# Reworking a Nanobody Against a Carrier Domain, Mutant by Mutant

The target was a carrier domain-containing protein from Eubacteriales; the sequence shown may be one domain of it. The binder was a nanobody.

Target sequence: MKVVKEVNMENQIKTLLAEILVELFGIDINTLPDEARDYPLLSERFGIEPYQMIIFMETVEEKFGIRVPESAIGERKFNTFNDIAKIIISEKGE

Starting nanobody: QVQLVESGGGLVQAGGSLRLSCAASGFTVNEAISWWYRQAPGKEREWVAAILRRSSLPWYADSVKGRFTISRDNAKNTVYLQMNSLKPEDTAVYYCNVRLPGLFGRSGQYWGQGTQVTVSA

Co-folded model of the target and the binder:
């Protein structure tokens, strides 16, 4: 079923993405309130600096086997946990 | 060596206030992810507040939002939990927890011994 397959892929992506945040930054995004997943990662609230976001993006590209589009960077879409998950889903599914 | 020592617990009447302290040694609290958890008798340990590395903008569980405040004092290397408008259901052992991400040096997760908070009706 499309809906079940889409939910399973999204969950797998979010699980690995959350593991990357723990590994690099010690941030357990799934324990925080739901609003944290729509909050900008490049922010004082998360304590992530621009050079660290570059490391994070490179790690995401490596772990998922994707390339973040230049258009997503220019439009600042590599920004929140949920937005980044959308980028990954799009790049893996076409 | 990393050590966390909680203090400030006690018995308080409903509506009262307490301030918990978590004095840290072996690392700089500003470089850690600091959490307060609590565990009531017969229940699972649950988080109540978090303040992330170098951050001044904390996160709270819904059950304590507006009543509890987590903060960091870098000069004293101490994390606080200010608890206002206490309710009997806040009765629990409160634990300080820190996580040190590997990217920024010594990695690991560390717990304090816990401090008892008892809120009487």
């Amino acid at each position: 079923m499309k809906v079940v397959k889409e939910v399973n892929m999204e969950n797998q992506i979010k699980t690995l993405l959350a593991e990357i945040l723990v590994e690099l930054f010690g941030i357990d995004i799934n324990t925080l309130p739901d609003e944290a997943r729509d909050y900008p990662l490049l922010s004082e609230r998360f304590g992530i600096e621009p050079y660290q976001m570059i490391i994070f993006m490179e790690t995401v590209e490596e772990k998922f086997g994707i390339r973040v589009p230049e258009s997503a960077i220019g439009e600042r879409k590599f920004n929140t946990f949920n937005d980044i998950a959308k980028i990954i889903i799009s790049e893996k599914g076409e | 060596q990393v050590q966390l020592v909680e203090s400030g617990g006690g018995l308080v009447q409903a509506g009262g206030s307490l301030r918990l302290s978590c004095a840290a040694s072996g690392f700089t609290v500003n470089e850690a992810i600091s959490w307060w958890y609590r565990q009531a008798p017969g229940k699972e340990r649950e988080w109540v507040a978090a303040i992330l590395r170098r951050s001044s903008l904390p996160w709270y569980a819904d059950s304590v939002k507006g009543r509890f405040t987590i903060s960091r004092d870098n000069a004293k290397n101490t994390v606080y939990l200010q608890m206002n408008s206490l309710k009997p259901e806040d009765t629990a052992v409160y634990y300080c927890n820190v996580r040190l991400p590997g990217l920024f040096g010594r990695s690991g997760q560390y717990w304090g011994q816990g401090t008892q908070v008892t809120v009487s009706a």

Residues are numbered sequentially along each chain as shown, not by an antibody scheme. The site discussed here is a patch of the target's helices and the loops joining them, where greasy, acidic and basic side chains sit close together. The binder faces it mainly with its three variable loops, CDR1 to CDR3. The starting nanobody had no modelled placement that could be trusted.

Structures and binding changes alike were computed, and no measurement has confirmed them. Each mutant was compared with the running best, which at first was the starting nanobody.

## 1. R53→Q in CDR2

Note on R53→Q: predicted binding went up, by a large margin. With R53, the binder had no reliable placement, so there were no old contacts to compare. With Q53, it gained one, and the new side chain hydrogen-bonded to the backbone of target F46. Glutamine is polar but uncharged, which probably suited this spot better than arginine's full charge. The mutant became the running best.

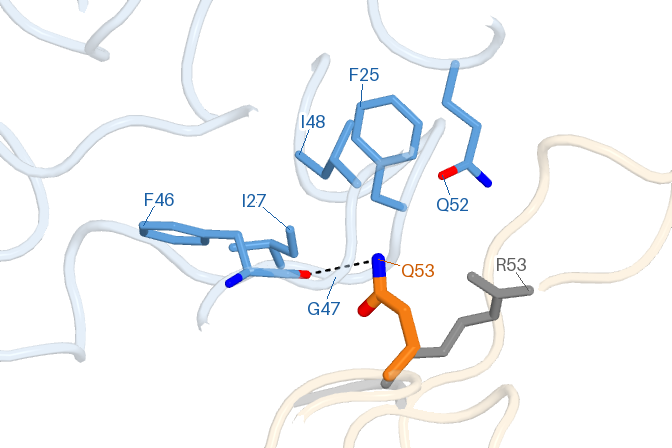
Close-up of R53→Q near target F25, I27, F46, G47, I48 and Q52, with the old side chain gray, the new one orange and the target's residues blue. In every panel, a dashed line is a polar contact in that particular model; only those that persist from model to model count as bonds in the text.

## 2. G108→Q in CDR3

The G108→Q change seemed to do nothing for predicted binding. Neither the binder's G108 nor its replacement held a lasting contact with the target, which probably explains the flat result. Elsewhere, binder R99 lost its salt bridge with target D28, without a clear predicted cost. The running best stayed as it was.

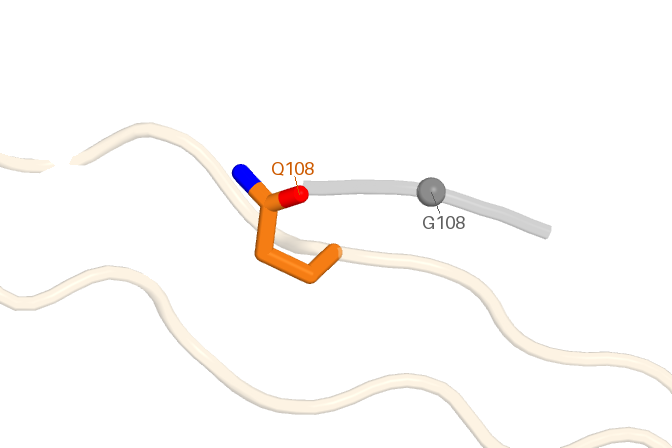
Close-up of G108→Q, with no target residue close enough to be drawn.

## 3. L52→N in CDR2

The verdict on L52→N was unchanged binding, according to the prediction. The binder's L52 had rested against target I27 and F46. N52 instead hydrogen-bonded to the backbone of E44 and R45 and lay against R45 and F46. Polar contacts may have made up for the lost greasy ones, even though binder W47 and Q53 each lost a hydrogen bond to the target's backbone. The replacement was not carried forward.

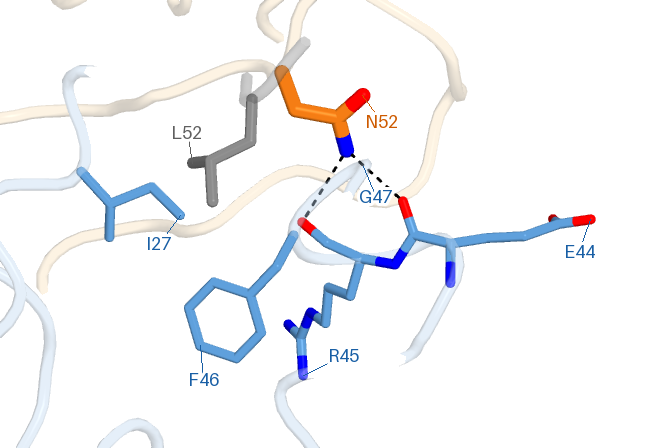
Close-up of L52→N near target I27, E44, R45, F46 and G47.

## 4. R54→L in CDR2

Note on R54→L: predicted binding went down sharply. In the running best, the binder's R54 formed a salt bridge with target E49 and hydrogen bonds to Q52 and the backbone of G47. With L54, the model no longer gave a dependable placement. Leucine has neither charge nor hydrogen-bonding groups in its side chain, so it could not replace those contacts, a likely reason for the loss. R54 was kept.

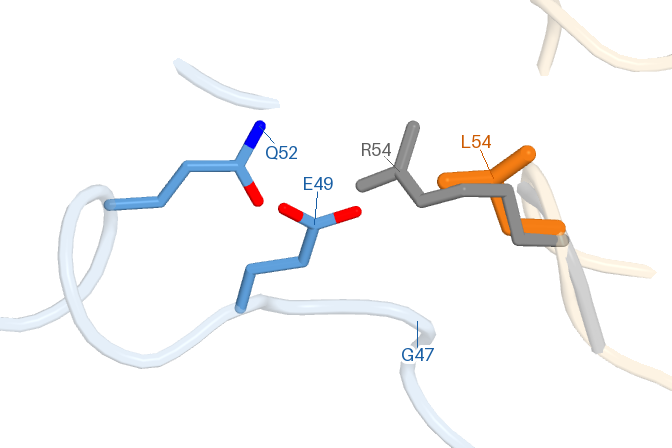
Close-up of R54→L near target G47, E49 and Q52.

## 5. L52→N and Q53→R in CDR2

The L52→N and Q53→R changes together seemed to hurt, with a large predicted loss. L52 had touched target I27 and F46, and Q53 had bonded to the backbone of F46; the double mutant had no trustworthy placement. Since L52→N alone had made no clear difference in this same background, suspicion falls on the return of arginine at 53. The running best was unchanged.

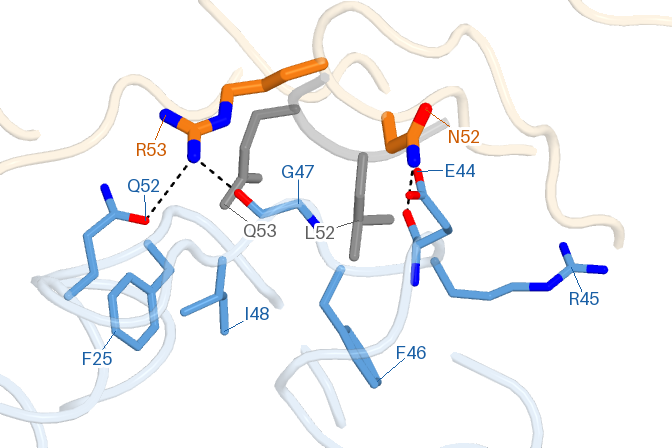
Close-up of Q53→R and L52→N near target F25, E44, R45, F46, G47, I48 and Q52.

## 6. S55→G in CDR2 and R99→P in CDR3

The verdict on S55→G with R99→P was strongly reduced binding, again a prediction. The binder's S55 had hydrogen-bonded to the backbone of target E44 and R45, while R99 had paired with D28. Neither glycine nor proline has a side chain able to make such contacts, which may have contributed, but the placement was lost and the two effects cannot be separated. Neither replacement was kept.

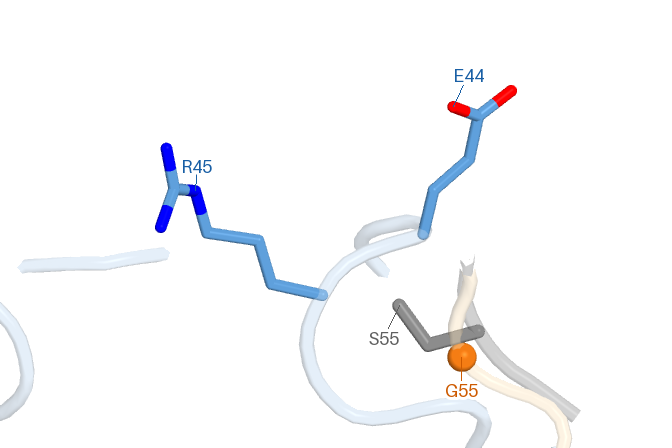
Close-up of S55→G near target E44 and R45.

## 7. I33→G in CDR1 and L57→Y in CDR2

Note on I33→G with L57→Y: predicted binding went up, a plain gain. The binder's I33 had rested against target G26 and I27, and G33 gave that up. Y57 kept what L57 had: a hydrogen bond from its own backbone to R45, and contact with that residue. W47 and Q53 lost hydrogen bonds to the target's backbone, though Q53 now lay against G47. These contacts do not explain the gain, nor show which replacement brought it. Both were carried into the new running best.

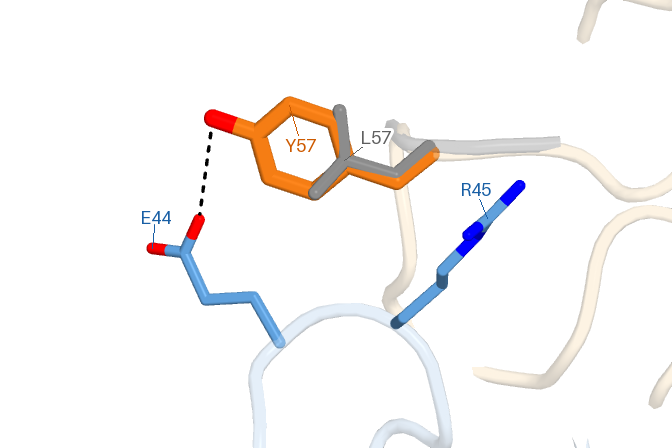
Close-up of L57→Y near target E44 and R45.

## 8. Q53→V and S55→H in CDR2

The Q53→V and S55→H changes together seemed to hurt predicted binding, plainly but not drastically. V53 still touched target G47, as Q53 had. H55 lay against E44 and R45 but lost the hydrogen bonds S55 had made to their backbone, a possible reason for the drop. Binder L103 gained contacts with L24 and I55, while R54 lost its bond to Q52. The pair was dropped, its separate effects unresolved.

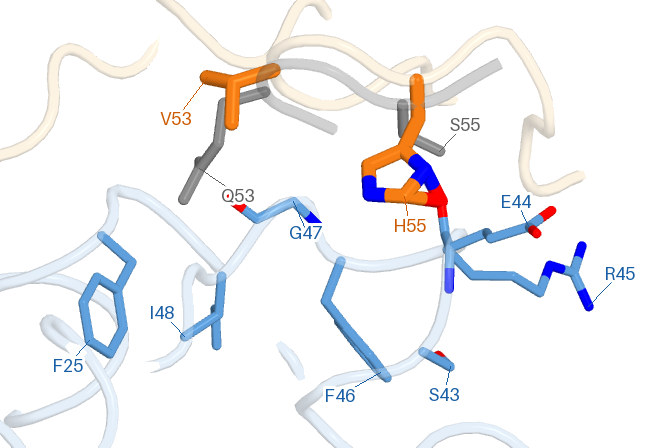
Close-up of S55→H and Q53→V near target F25, S43, E44, R45, F46, G47 and I48.

## 9. L52→N and Q53→R in CDR2, in the newer background

The verdict on L52→N with Q53→R was strongly reduced binding, as predicted once before in the older background. The binder's L52 had contacted target I27 and F46, and Q53 had rested on G47. With both replaced, no dependable placement remained. G33 and Y57 had not made the pair tolerable, and arginine's charge at 53 remains the likelier problem. The running best stood.

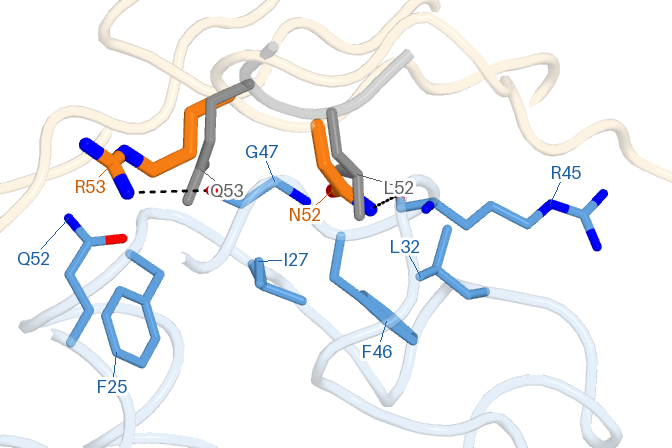
Close-up of Q53→R and L52→N near target F25, I27, L32, R45, F46, G47 and Q52.

## 10. G33→I in CDR1 and Q53→R in CDR2

Note on G33→I with Q53→R: predicted binding went down by a large margin. Both replacements restored residues from the starting nanobody. G33 had made no lasting contact with the target, whereas Q53 had touched G47. The mutant lost its reliable placement, as had every earlier design with arginine at 53. The share owed to isoleucine cannot be told, and neither change was kept.

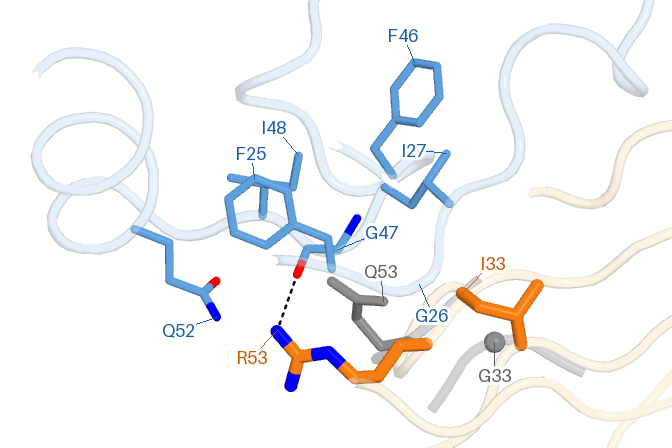
Close-up of Q53→R and G33→I near target F25, G26, I27, F46, G47, I48 and Q52.

## 11. W59→Q in CDR2

The W59→Q change seemed to hurt, with a large predicted loss. The binder's W59 had spread across target L32, P33, A36, Y39, R45 and F46, a broad and mostly greasy surface. Q59 left no trustworthy placement. Glutamine is smaller, polar and not aromatic, so it probably could not cover the same area. W59 stayed.

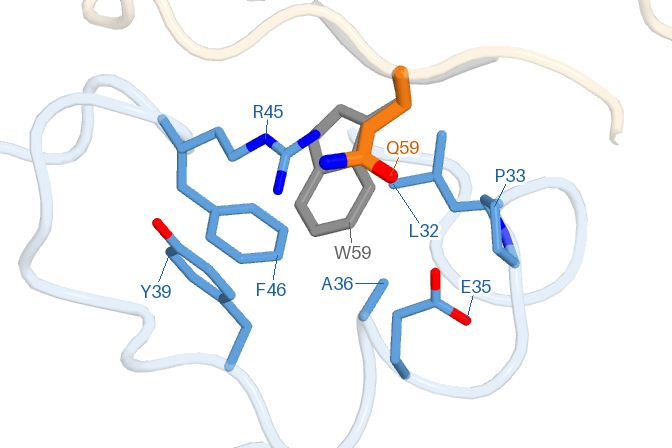
Close-up of W59→Q, laid onto the earlier design's pose, near target L32, P33, E35, A36, Y39, R45 and F46.

## 12. L52→S in CDR2 and P101→A in CDR3

The verdict on L52→S with P101→A was strongly reduced binding, by prediction. The binder's L52 had rested on target I27 and F46, and P101 on F25. Both replacements are smaller, so lost greasy contact is a possible cause, but the placement was no longer dependable and the pair cannot be untangled. The running best held.

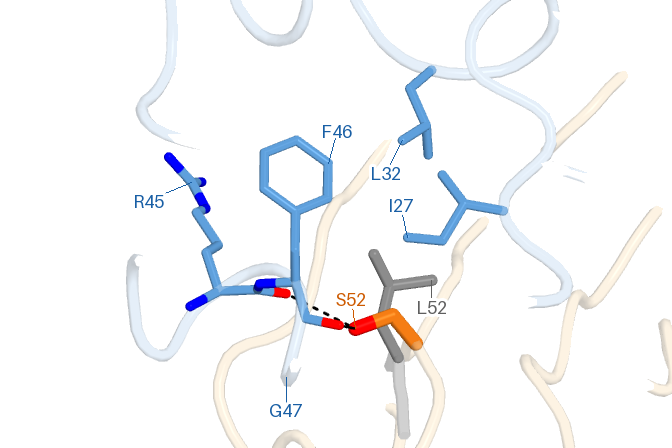
Close-up of L52→S near target I27, L32, R45, F46 and G47.

## 13. A50→L in CDR2

Note on A50→L: predicted binding went down sharply. The binder's A50 had only grazed target L32, and L50 pressed against it more fully. Yet binder W35 and W47 lost their contact with L32, and W59 lost Y39, while W35 gained a hydrogen bond to T31. The bulkier side chain probably disturbed its aromatic neighbors. A50 was retained.

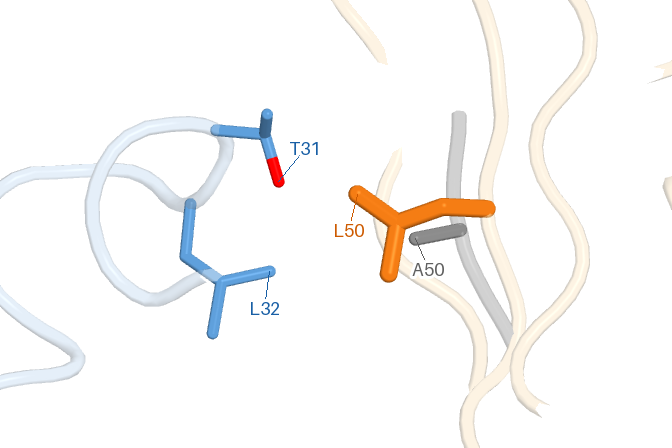
Close-up of A50→L near target T31 and L32.

## 14. P58→Q in CDR2

The P58→Q change seemed to do nothing for predicted binding. The binder's P58 had made a hydrogen bond from its backbone to target R45; Q58 had no lasting contact. Y57 swapped its own backbone bond to R45 for one from its side chain, and L103 reached I55, while S55 and W59 each lost a contact. These gains and losses may roughly have cancelled. P58 stayed.

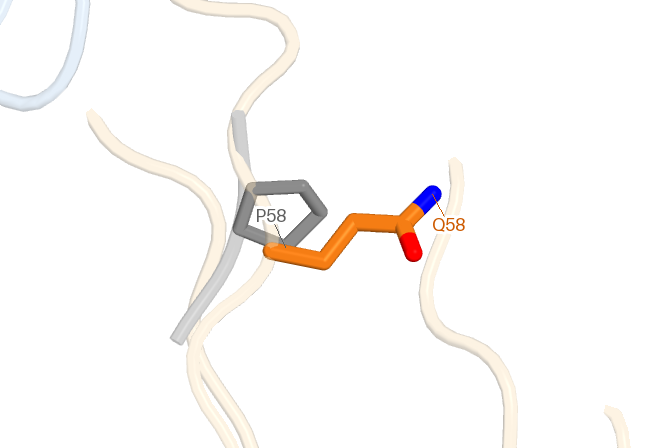
Close-up of P58→Q, with no target residue close enough to be drawn.

## 15. R99→K in CDR3

The verdict on R99→K was improved binding, a plain predicted gain. The binder's R99 had touched target G26 and D28 and formed a salt bridge with D28. K99 kept the touch but not the salt bridge, and Q53 gained a hydrogen bond to the backbone of F25. Lysine keeps the positive charge, which may suit acidic D28, though the contacts do not fully explain the gain. This mutant became the running best.

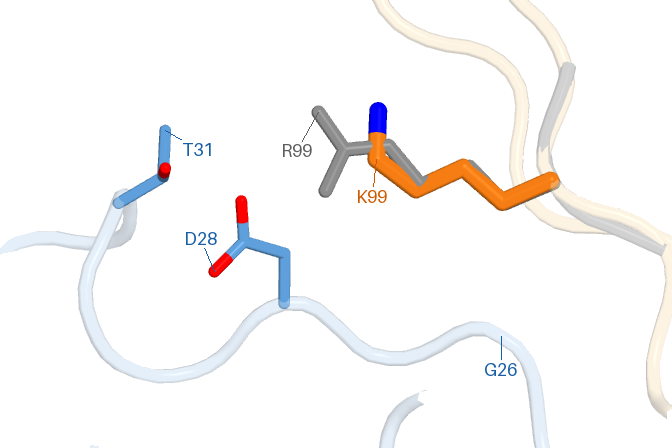
Close-up of R99→K near target G26, D28 and T31.

## 16. R54→H in CDR2

Note on R54→H: predicted binding stayed put. The binder's R54 had bonded to target G47 and Q52 and paired with E49; H54 only brushed E44 and G47. So much lost contact might suggest a penalty, but none was clear. Histidine is still polar and can carry a positive charge, which may be why it was tolerated where leucine was not. R54 remained.

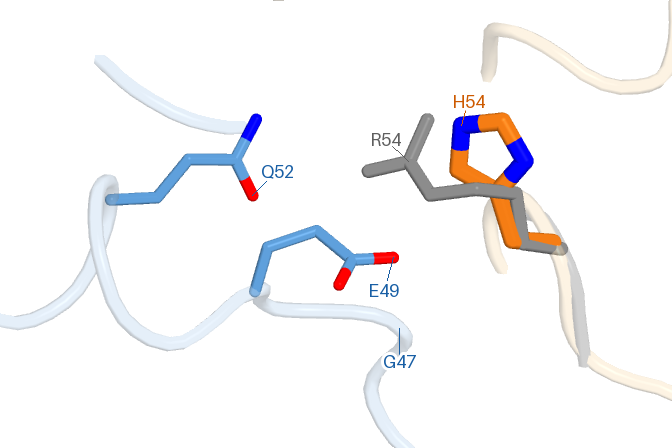
Close-up of R54→H near target G47, E49 and Q52.

## 17. P101→G in CDR3

The P101→G change seemed to do nothing for predicted binding. The binder's P101 had rested on target F25, while G101 made only light contact along V22 to G26. Q53 lost its bond to the backbone of F25, and K65 its salt bridge with E35. The contacts do not explain why these losses carried no clear cost. The replacement was not adopted.

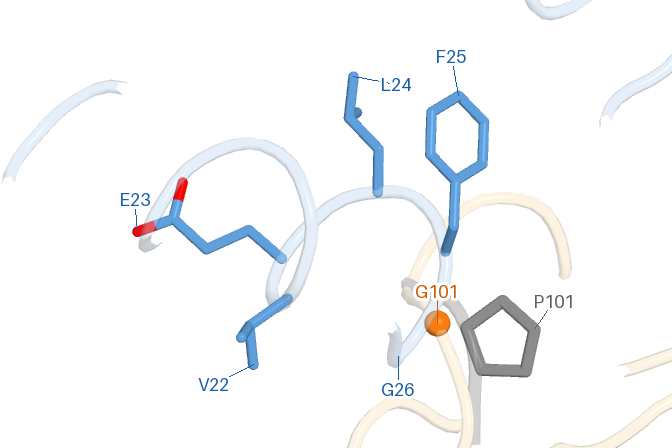
Close-up of P101→G near target V22, E23, L24, F25 and G26.

## 18. P101→D in CDR3

The verdict on P101→D was unchanged binding, as far as prediction could tell. D101 gave up the binder's contact with target F25 and gained a hydrogen bond to Q52, while K65 again lost its salt bridge with E35. A new polar contact may have offset the lost ones. P101 stayed.

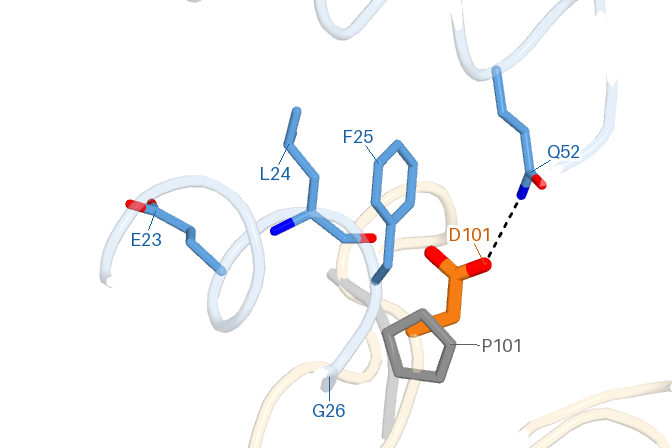
Close-up of P101→D near target E23, L24, F25, G26 and Q52.

## The best design

The overall best was the R99→K mutant, which also carried R53→Q, I33→G and L57→Y. Its predicted binding was far better than the starting nanobody's.

Final nanobody: QVQLVESGGGLVQAGGSLRLSCAASGFTVNEAGSWWYRQAPGKEREWVAAILQRSSYPWYADSVKGRFTISRDNAKNTVYLQMNSLKPEDTAVYYCNVKLPGLFGRSGQYWGQGTQVTVSA

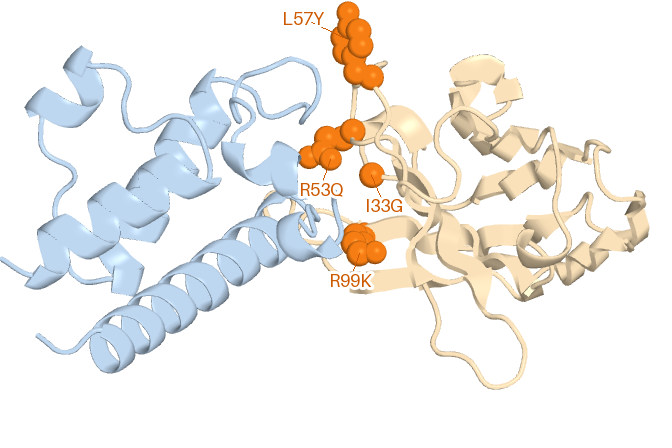
The whole final complex, with the target pale blue, the binder pale orange and the side chains that differ from the start shown as orange spheres.

## What this target wants from a binder

The predictions favor a broad aromatic at binder position 59, lying over target L32, P33, A36, Y39, R45 and F46. Next to it, position 50 should stay small. W35 and W47 also cover this greasy patch, though neither was replaced.

At position 53, they favor uncharged, polar glutamine over arginine, which accompanied a large loss each time it returned. Position 54 wants a polar side chain: arginine reaches E49, Q52 and G47, histidine was tolerated, and leucine is one to avoid. Serine at 55 fits the backbone of E44 and R45, but both of its replacements came with other changes, so its own weight is uncertain.

Near acidic D28, lysine at 99 was favored over arginine. Leucine at 52 suits I27 and F46, though asparagine alone did as well; serine failed only alongside P101→A. Positions 58, 101 and 108 tolerated the single replacements tried. Glycine at 33 and tyrosine at 57 arrived together, so their credit remains shared.

The broader lesson is to protect the large aromatic surface, match polar groups to the target's loop backbone, and not judge a mutant by its number of contacts alone.